Designing a minibinder against 3-oxoadipate enol-lactonase 2

This site poses a problem of mixed chemistry. It combines greasy side chains, polar and charged groups, and strand backbone capable of hydrogen bonding. A binder has to cover the nonpolar surface without stranding polar groups, all while keeping its own fold. The target is 3-oxoadipate enol-lactonase 2 from Desulfosporosinus acididurans, possibly just one domain of it, and the binder has 81 residues. None of these binders has been made or tested, so all structures and binding effects are predictions.

Target sequence: MPTVKVEDITMYYEFHGEKNANSLVIIPGLGTDLTVYKEIINQLSEEFKVLAFDNRGSGRTDKPDIIYTIEMMANDTAKLIRAVGVNRGNILGISLGGRIALGSLL

Starting binder: MEAERELEEIIETVLLIVEEIGDEDFDVMYIIIDADDDFSLSEETIKLLLERLRADPIIGEVTVRPLSPDSRAYVFRVRRR

Each round applies one or more swaps to the best design so far and is judged against it. Swaps are always in the binder.

1. Problem: Binder loop residue F26 lies against target I81 and the stretch from V86 to I91. What does F26A do? Solution: The variant is predicted to bind about as well, and the starting design stays. A26 has no lasting target contact, and the binder adopts a different pose, which may offset the missing ring.

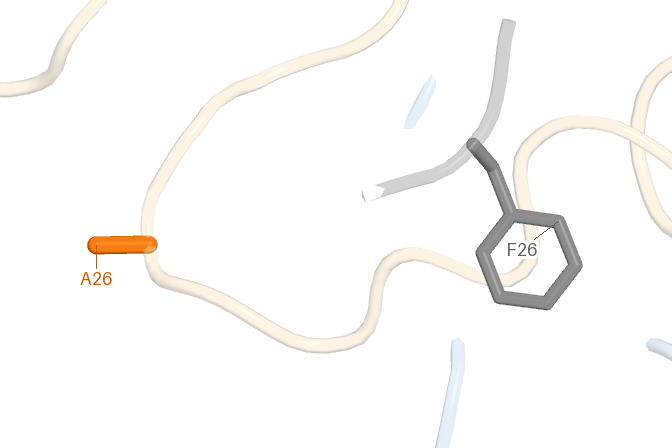
F26A, with the old binder laid onto the new pose and no target residue near enough to draw; close-ups show old side chains in gray, new ones in orange and target residues in blue. The close-ups each come from a single predicted structure, whose polar contacts are dashed; only those that persist from model to model count as bonds in the text.

2. Problem: In the binder's first helix, E6 grazes target S95 and L96, V14 rests on target I27 and I91, and L16 meets target I70, E71 and A74. How does E6L+V14A+L16K fare? Solution: It is predicted to bind worse, and no reliable pose emerges. Shrinking one nonpolar side chain and charging another could weaken the helix's greasy face, but the swaps cannot be separated.

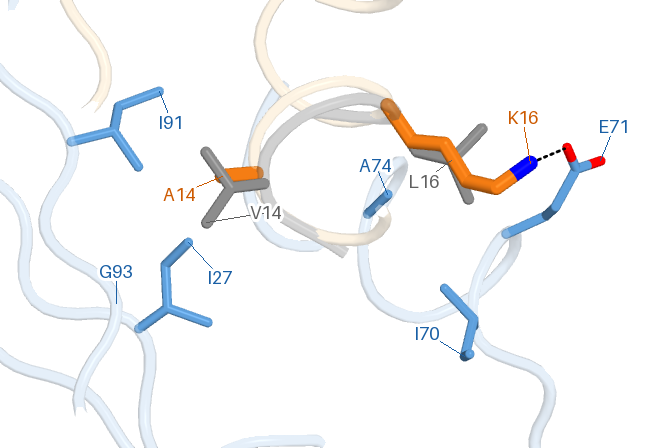
L16K and V14A near target I27, I70, E71, A74 and I91.

3. Problem: Binder E6 brushes target S95 and L96, F26 covers target I81 and the loop leading to I91, and M29 just reaches target I91. What follows from E6T+F26V+M29H? Solution: Predicted binding is worse, with the binder's placement uncertain. Since alanine is tolerated at 26, losing the ring is not an obvious explanation by itself.

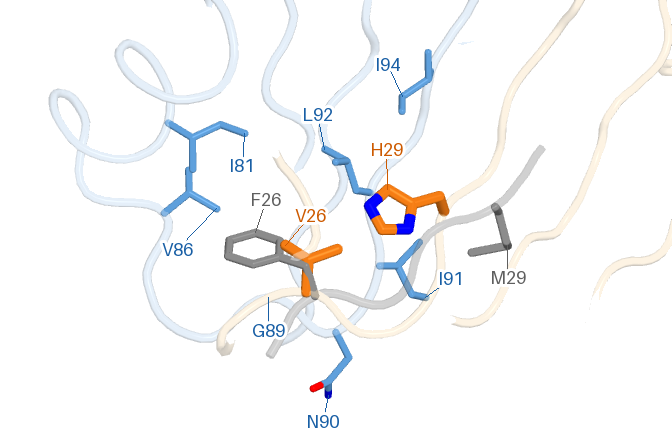
F26V and M29H near target I81, V86, G89, I91 and L92.

4. Problem: Binder loop residue D25 sits at the fringe of target R88 and G89. What happens with D25G? Solution: The design is predicted to bind better, and D25G is carried forward. G25 forms a backbone hydrogen bond with target G89, while binder I10 gains contact with target S95 and binder F39 with target L96. Glycine's flexibility probably helps the loop settle against the target backbone.

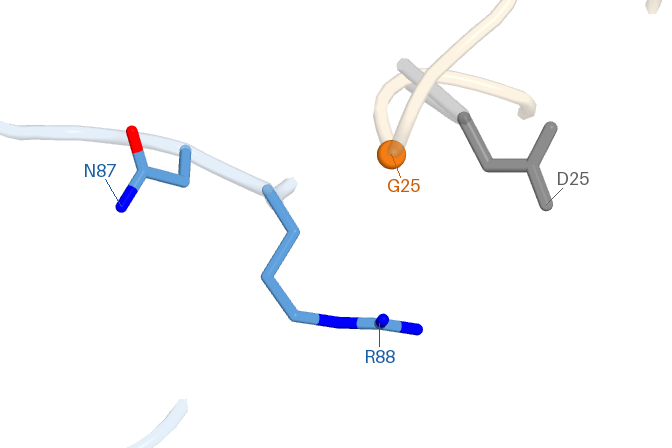
D25G beside target N87 and R88.

5. Problem: Binder I21, in the first helix, rests on target A78 and makes a backbone hydrogen bond to target R82. What is the effect of I21P? Solution: The variant is predicted to bind far worse and has no trustworthy pose. Proline removes the branched nonpolar side chain and also lacks the backbone NH a helix uses, so both packing and shape may suffer.

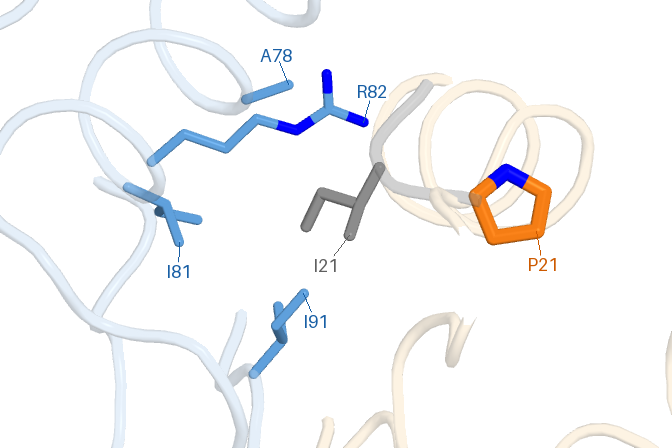
I21P, laid onto the earlier design's pose, near target A78, I81, R82 and I91.

6. Problem: Binder E20 has a backbone hydrogen bond to target R82, while G25 and V28 pair with the backbone of target G89 and I91, respectively. How does E20W+G25T+V28A compare? Solution: Predicted binding is far worse. W20 lies on target N75 and A78, both backbone pairings survive, and binder D27 gains a salt bridge to target R88. However, binder F26 leaves target N87 and R88, and binder F39 leaves target L96. Giving up the glycine may matter, though no swap is isolated.

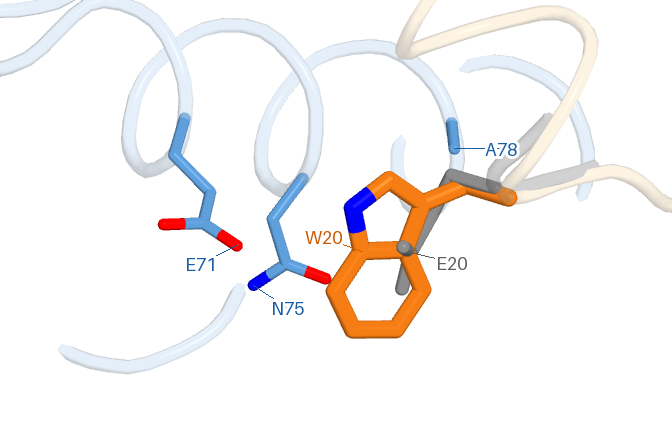
E20W near target E71, N75 and A78.

7. Problem: Binder I17 nestles among target I27, A74 and T77. What comes of the isomer swap I17L? Solution: It is predicted to bind far worse. L17 keeps target I27 and T77 but misses A74, and binder I10 loses target I27. With size and greasiness unchanged, this patch seems to select for isoleucine's branching.

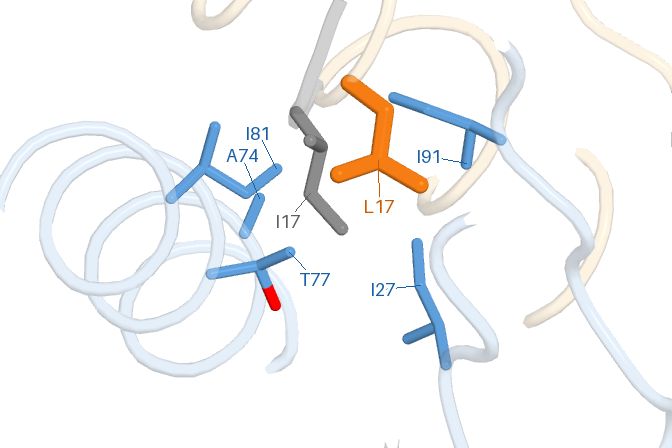
I17L among target I27, A74, T77, I81 and I91.

8. Problem: Binder L16 touches target I70 and E71, and E20 bonds through backbone to target R82. Binder I32 lies on target L92 and I94 and pairs with the backbone of target G93 and S95. What does L16I+E20S+I32H do? Solution: The result is predicted to bind far worse. The pose shifts, I16 trades target I70 for A74, and S20 only skims target N75 and A78. H32 touches and hydrogen-bonds to target S95, but the old strand pairing and nonpolar contacts there are gone. That loss is a plausible cause, unproven in a combined change.

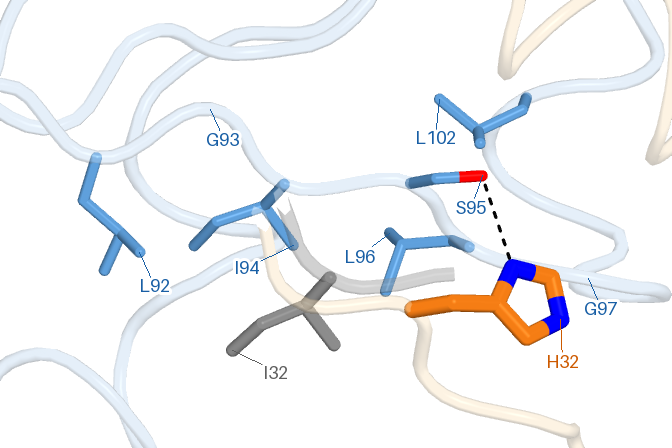
I32H near target L92, G93, I94, S95 and L102.

9. Problem: R65, on the binder's second strand, hydrogen-bonds to the backbone of target S104 and L105. How does R65I fare? Solution: Predicted binding becomes far worse. I65 makes no persistent target contact, binder Y30 loses target L105, and binder D34 loses target I100. Arginine's reach and hydrogen-bond donors probably secure this side of the interface, and isoleucine offers neither.

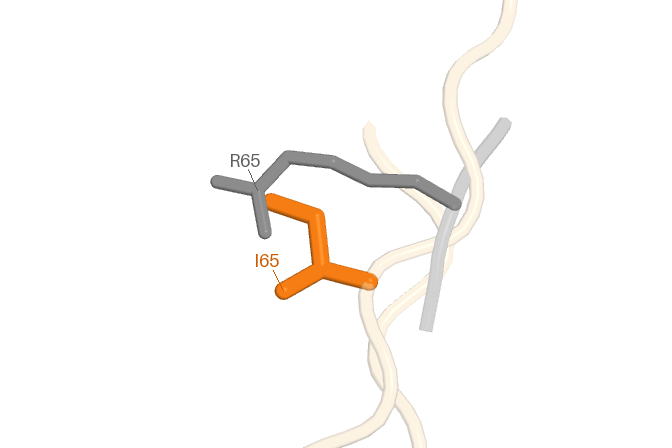
R65I, with the old binder laid onto the new pose and no target residue close enough to show.

10. Problem: I33, on the binder's first strand, only grazes target S95. What results from I33M? Solution: The variant is predicted to bind worse. M33 contacts target S95 and L96 and pairs with the S95 backbone, but binder V28 loses its backbone bond to target I91, and binder Y30 and F39 lose target L105 and L96, respectively. The local gain apparently comes at the expense of the fit elsewhere.

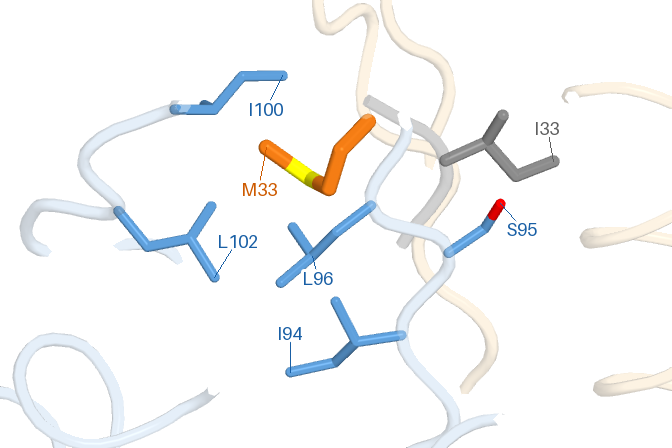
I33M near target I94, S95, L96, I100 and L102.

11. Problem: Binder E20 makes a backbone hydrogen bond to target R82. What does E20T do on its own? Solution: It is predicted to bind worse. T20 rests on target A78 without the R82 bond, and binder F39 loses target L96. Short, beta-branched threonine is a poor helix former, which may explain the cost.

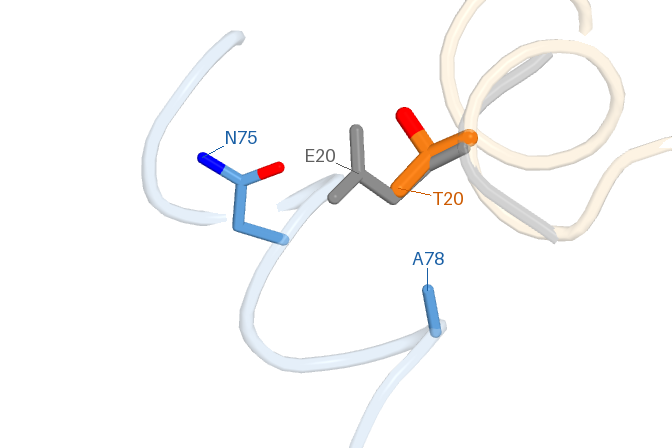
E20T beside target N75 and A78.

12. Problem: Binder I21 sits on target A78, with a backbone hydrogen bond to target R82. How does I21N compare? Solution: Predicted binding is far worse, and the pose cannot be trusted. Asparagine keeps the backbone NH that proline lacks, so the two results together suggest a need for isoleucine's nonpolar bulk.

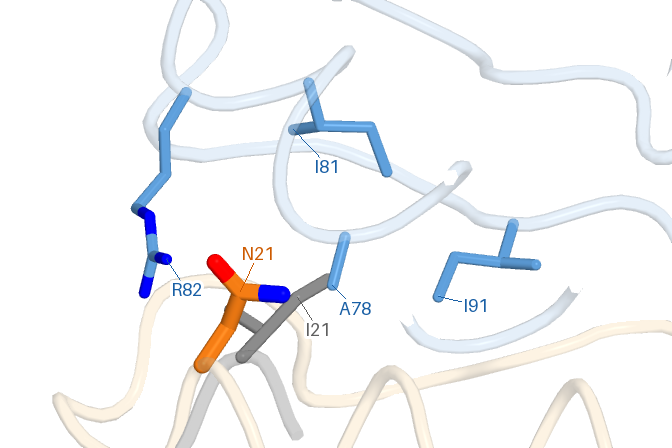
I21N near target A78, I81, R82 and I91.

13. Problem: Binder I10 contacts target I27, G93 and S95, E12 leans on target I70, and I33 brushes target S95. What follows from I10E+E12D+I33V? Solution: This design is predicted to bind far worse. E10 retains only target S95, D12 hardly reaches target I70, V33 skims target S95 and L96, and binder V14 loses target I91. Putting a charge beside nonpolar target I27 is the likeliest liability, although the other swaps may contribute.

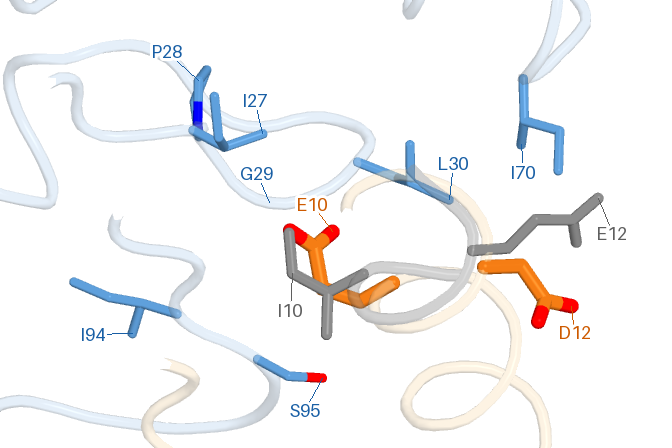
I10E and E12D near target I27, L30, I70, I94 and S95.

14. Problem: Binder F26 covers target I81, V86 to G89, and I91. Binder Y30 lies on target N90, L92 and L105 and pairs with the backbone of target I91 and G93. Binder D34 pairs with the backbone of target S95 and touches target I100. What is the effect of F26Y+Y30D+D34S? Solution: It is predicted to bind far worse, with no dependable pose. Replacing an aromatic ring with a carboxylate beside target leucines looks costly, but this round cannot assign the blame.

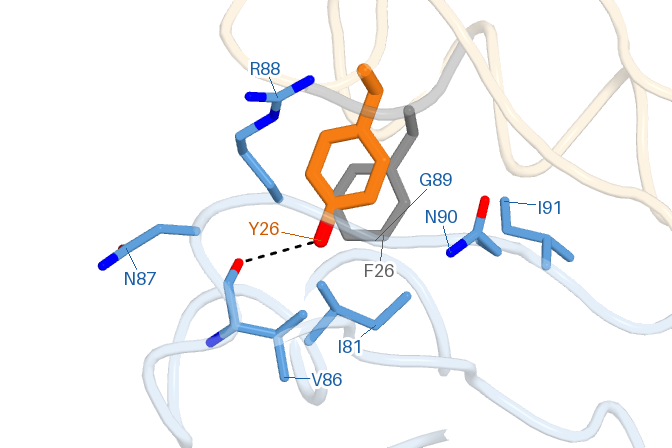
F26Y near target I81, V86, N87, R88, G89 and I91.

15. Problem: Binder V28 pairs with the backbone of target I91. What happens with V28N? Solution: Predicted binding is far worse. N28 keeps that pairing and adds a hydrogen bond to target N90, and binder I32, I33 and D34 gain contacts, while binder R65 loses its bond to target L105. The contacts do not readily explain so large a drop. Valine's stronger preference for strands may be involved.

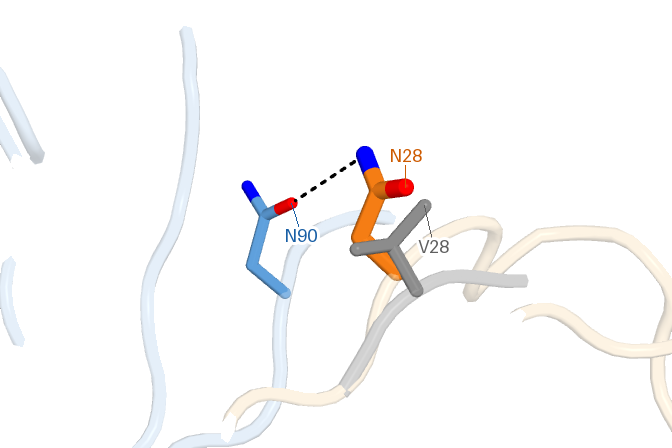
V28N beside target N90.

16. Problem: Binder Y30 spreads over target N90, L92 and L105 while pairing with the backbone of target I91 and G93. How does Y30R fare? Solution: The variant is predicted to bind far worse, and its placement is unresolved. Together with the aspartate variant, this suggests that the leucine-lined surface favors an aromatic ring over a charge of either sign.

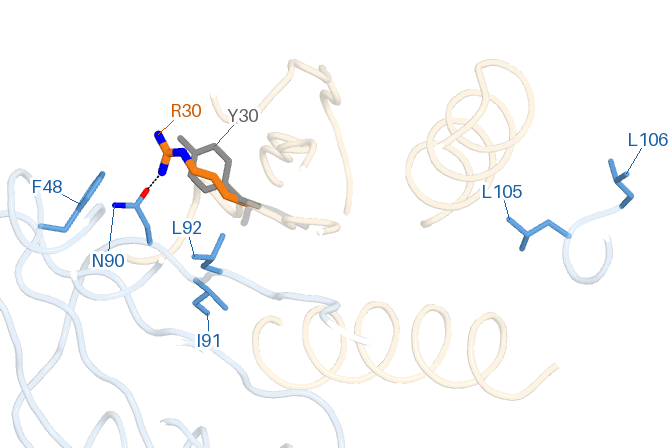
Y30R near target N90, I91, L92, L105 and L106.

17. Problem: L7, in the binder's first helix, makes only glancing contact with target S95. What comes of the isomer swap L7I? Solution: It is predicted to bind better, and L7I joins D25G in the best design so far. I7 still only grazes target S95, so the contacts leave the gain unexplained.

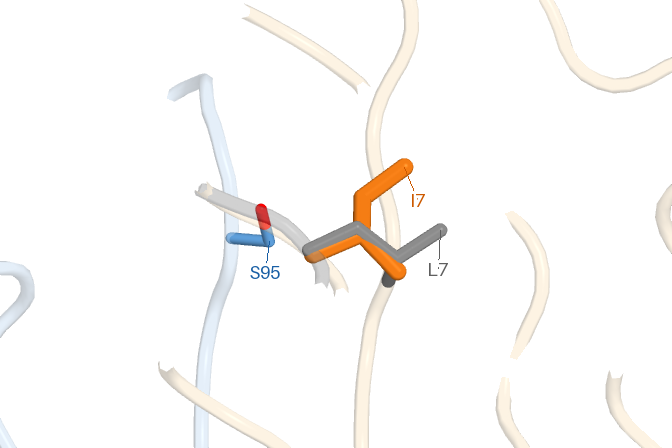
L7I beside target S95.

18. Problem: Binder E6 now rests on target L96, and E20 skims target N75 and A78. Binder L67 touches target I100, L102 and L105, with a backbone hydrogen bond to target S104. What does E6Q+E20M+L67V do? Solution: The design is predicted to bind better, and all three swaps are kept. Q6 holds target L96 and adds a backbone hydrogen bond to target S95. M20 lies along target E71, A74 and N75, V67 retains only target I100 and L102, and binder L16 gains target A74. Methionine suits a helix and removes a negative charge near target E71, which may help, but the credit belongs to the combination.

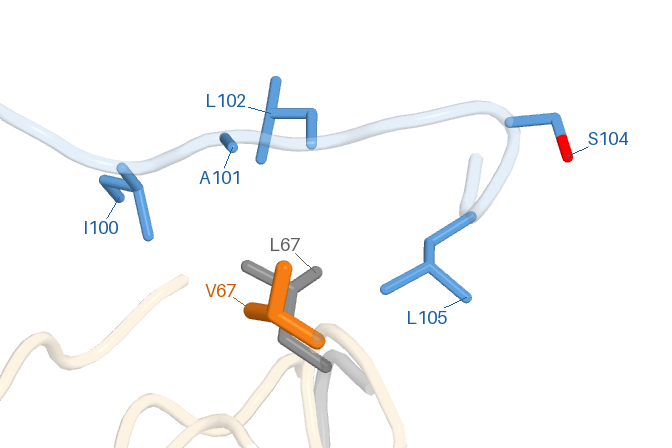
L67V near target I100, A101, L102, S104 and L105.

The best design overall carries E6Q+L7I+E20M+D25G+L67V. It is predicted to bind far better than the starting binder, and its interface is modelled with confidence.

Final binder: MEAERQIEEIIETVLLIVEMIGDEGFDVMYIIIDADDDFSLSEETIKLLLERLRADPIIGEVTVRPVSPDSRAYVFRVRRR

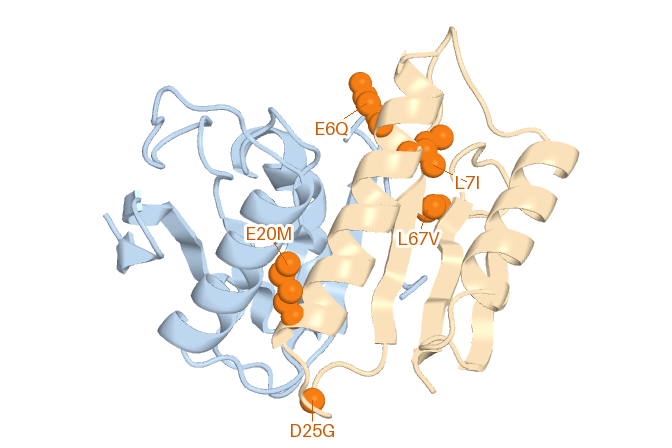
The final complex, with the target in pale blue, the binder in pale orange and side chains that differ from the start as orange spheres.

The predictions favor a binder that pairs a strand with the target backbone and lays a nonpolar helix face alongside it. Binder G25, V28, Y30, I32 and D34 carry the pairing along target G89 to S95. The preferred side chains are glycine at 25, strand-forming valine at 28, an aromatic ring at 30 against target L92 and, less certainly, isoleucine at 32. Binder F26 covers much of the neighboring target loop, yet alanine is tolerated there in a different pose.

On the helix, the predictions favor isoleucine at binder 17, against target I27, A74 and T77, and at 21, against target A78. Isoleucine also beats leucine at 7, for unclear reasons. Nonpolar residues at binder 10, 14 and 16 are supported only by combined swaps, as are Q6, M20 and V67. Binder 65 favors arginine, whose long hydrogen-bond donor reaches the backbone of target L105.

The predictions argue against charge at binder 30, proline or asparagine at 21, leucine at 17, threonine at 20, asparagine at 28, methionine at 33 and isoleucine at 65. They also warn against trusting a new local contact when it loosens the fit elsewhere.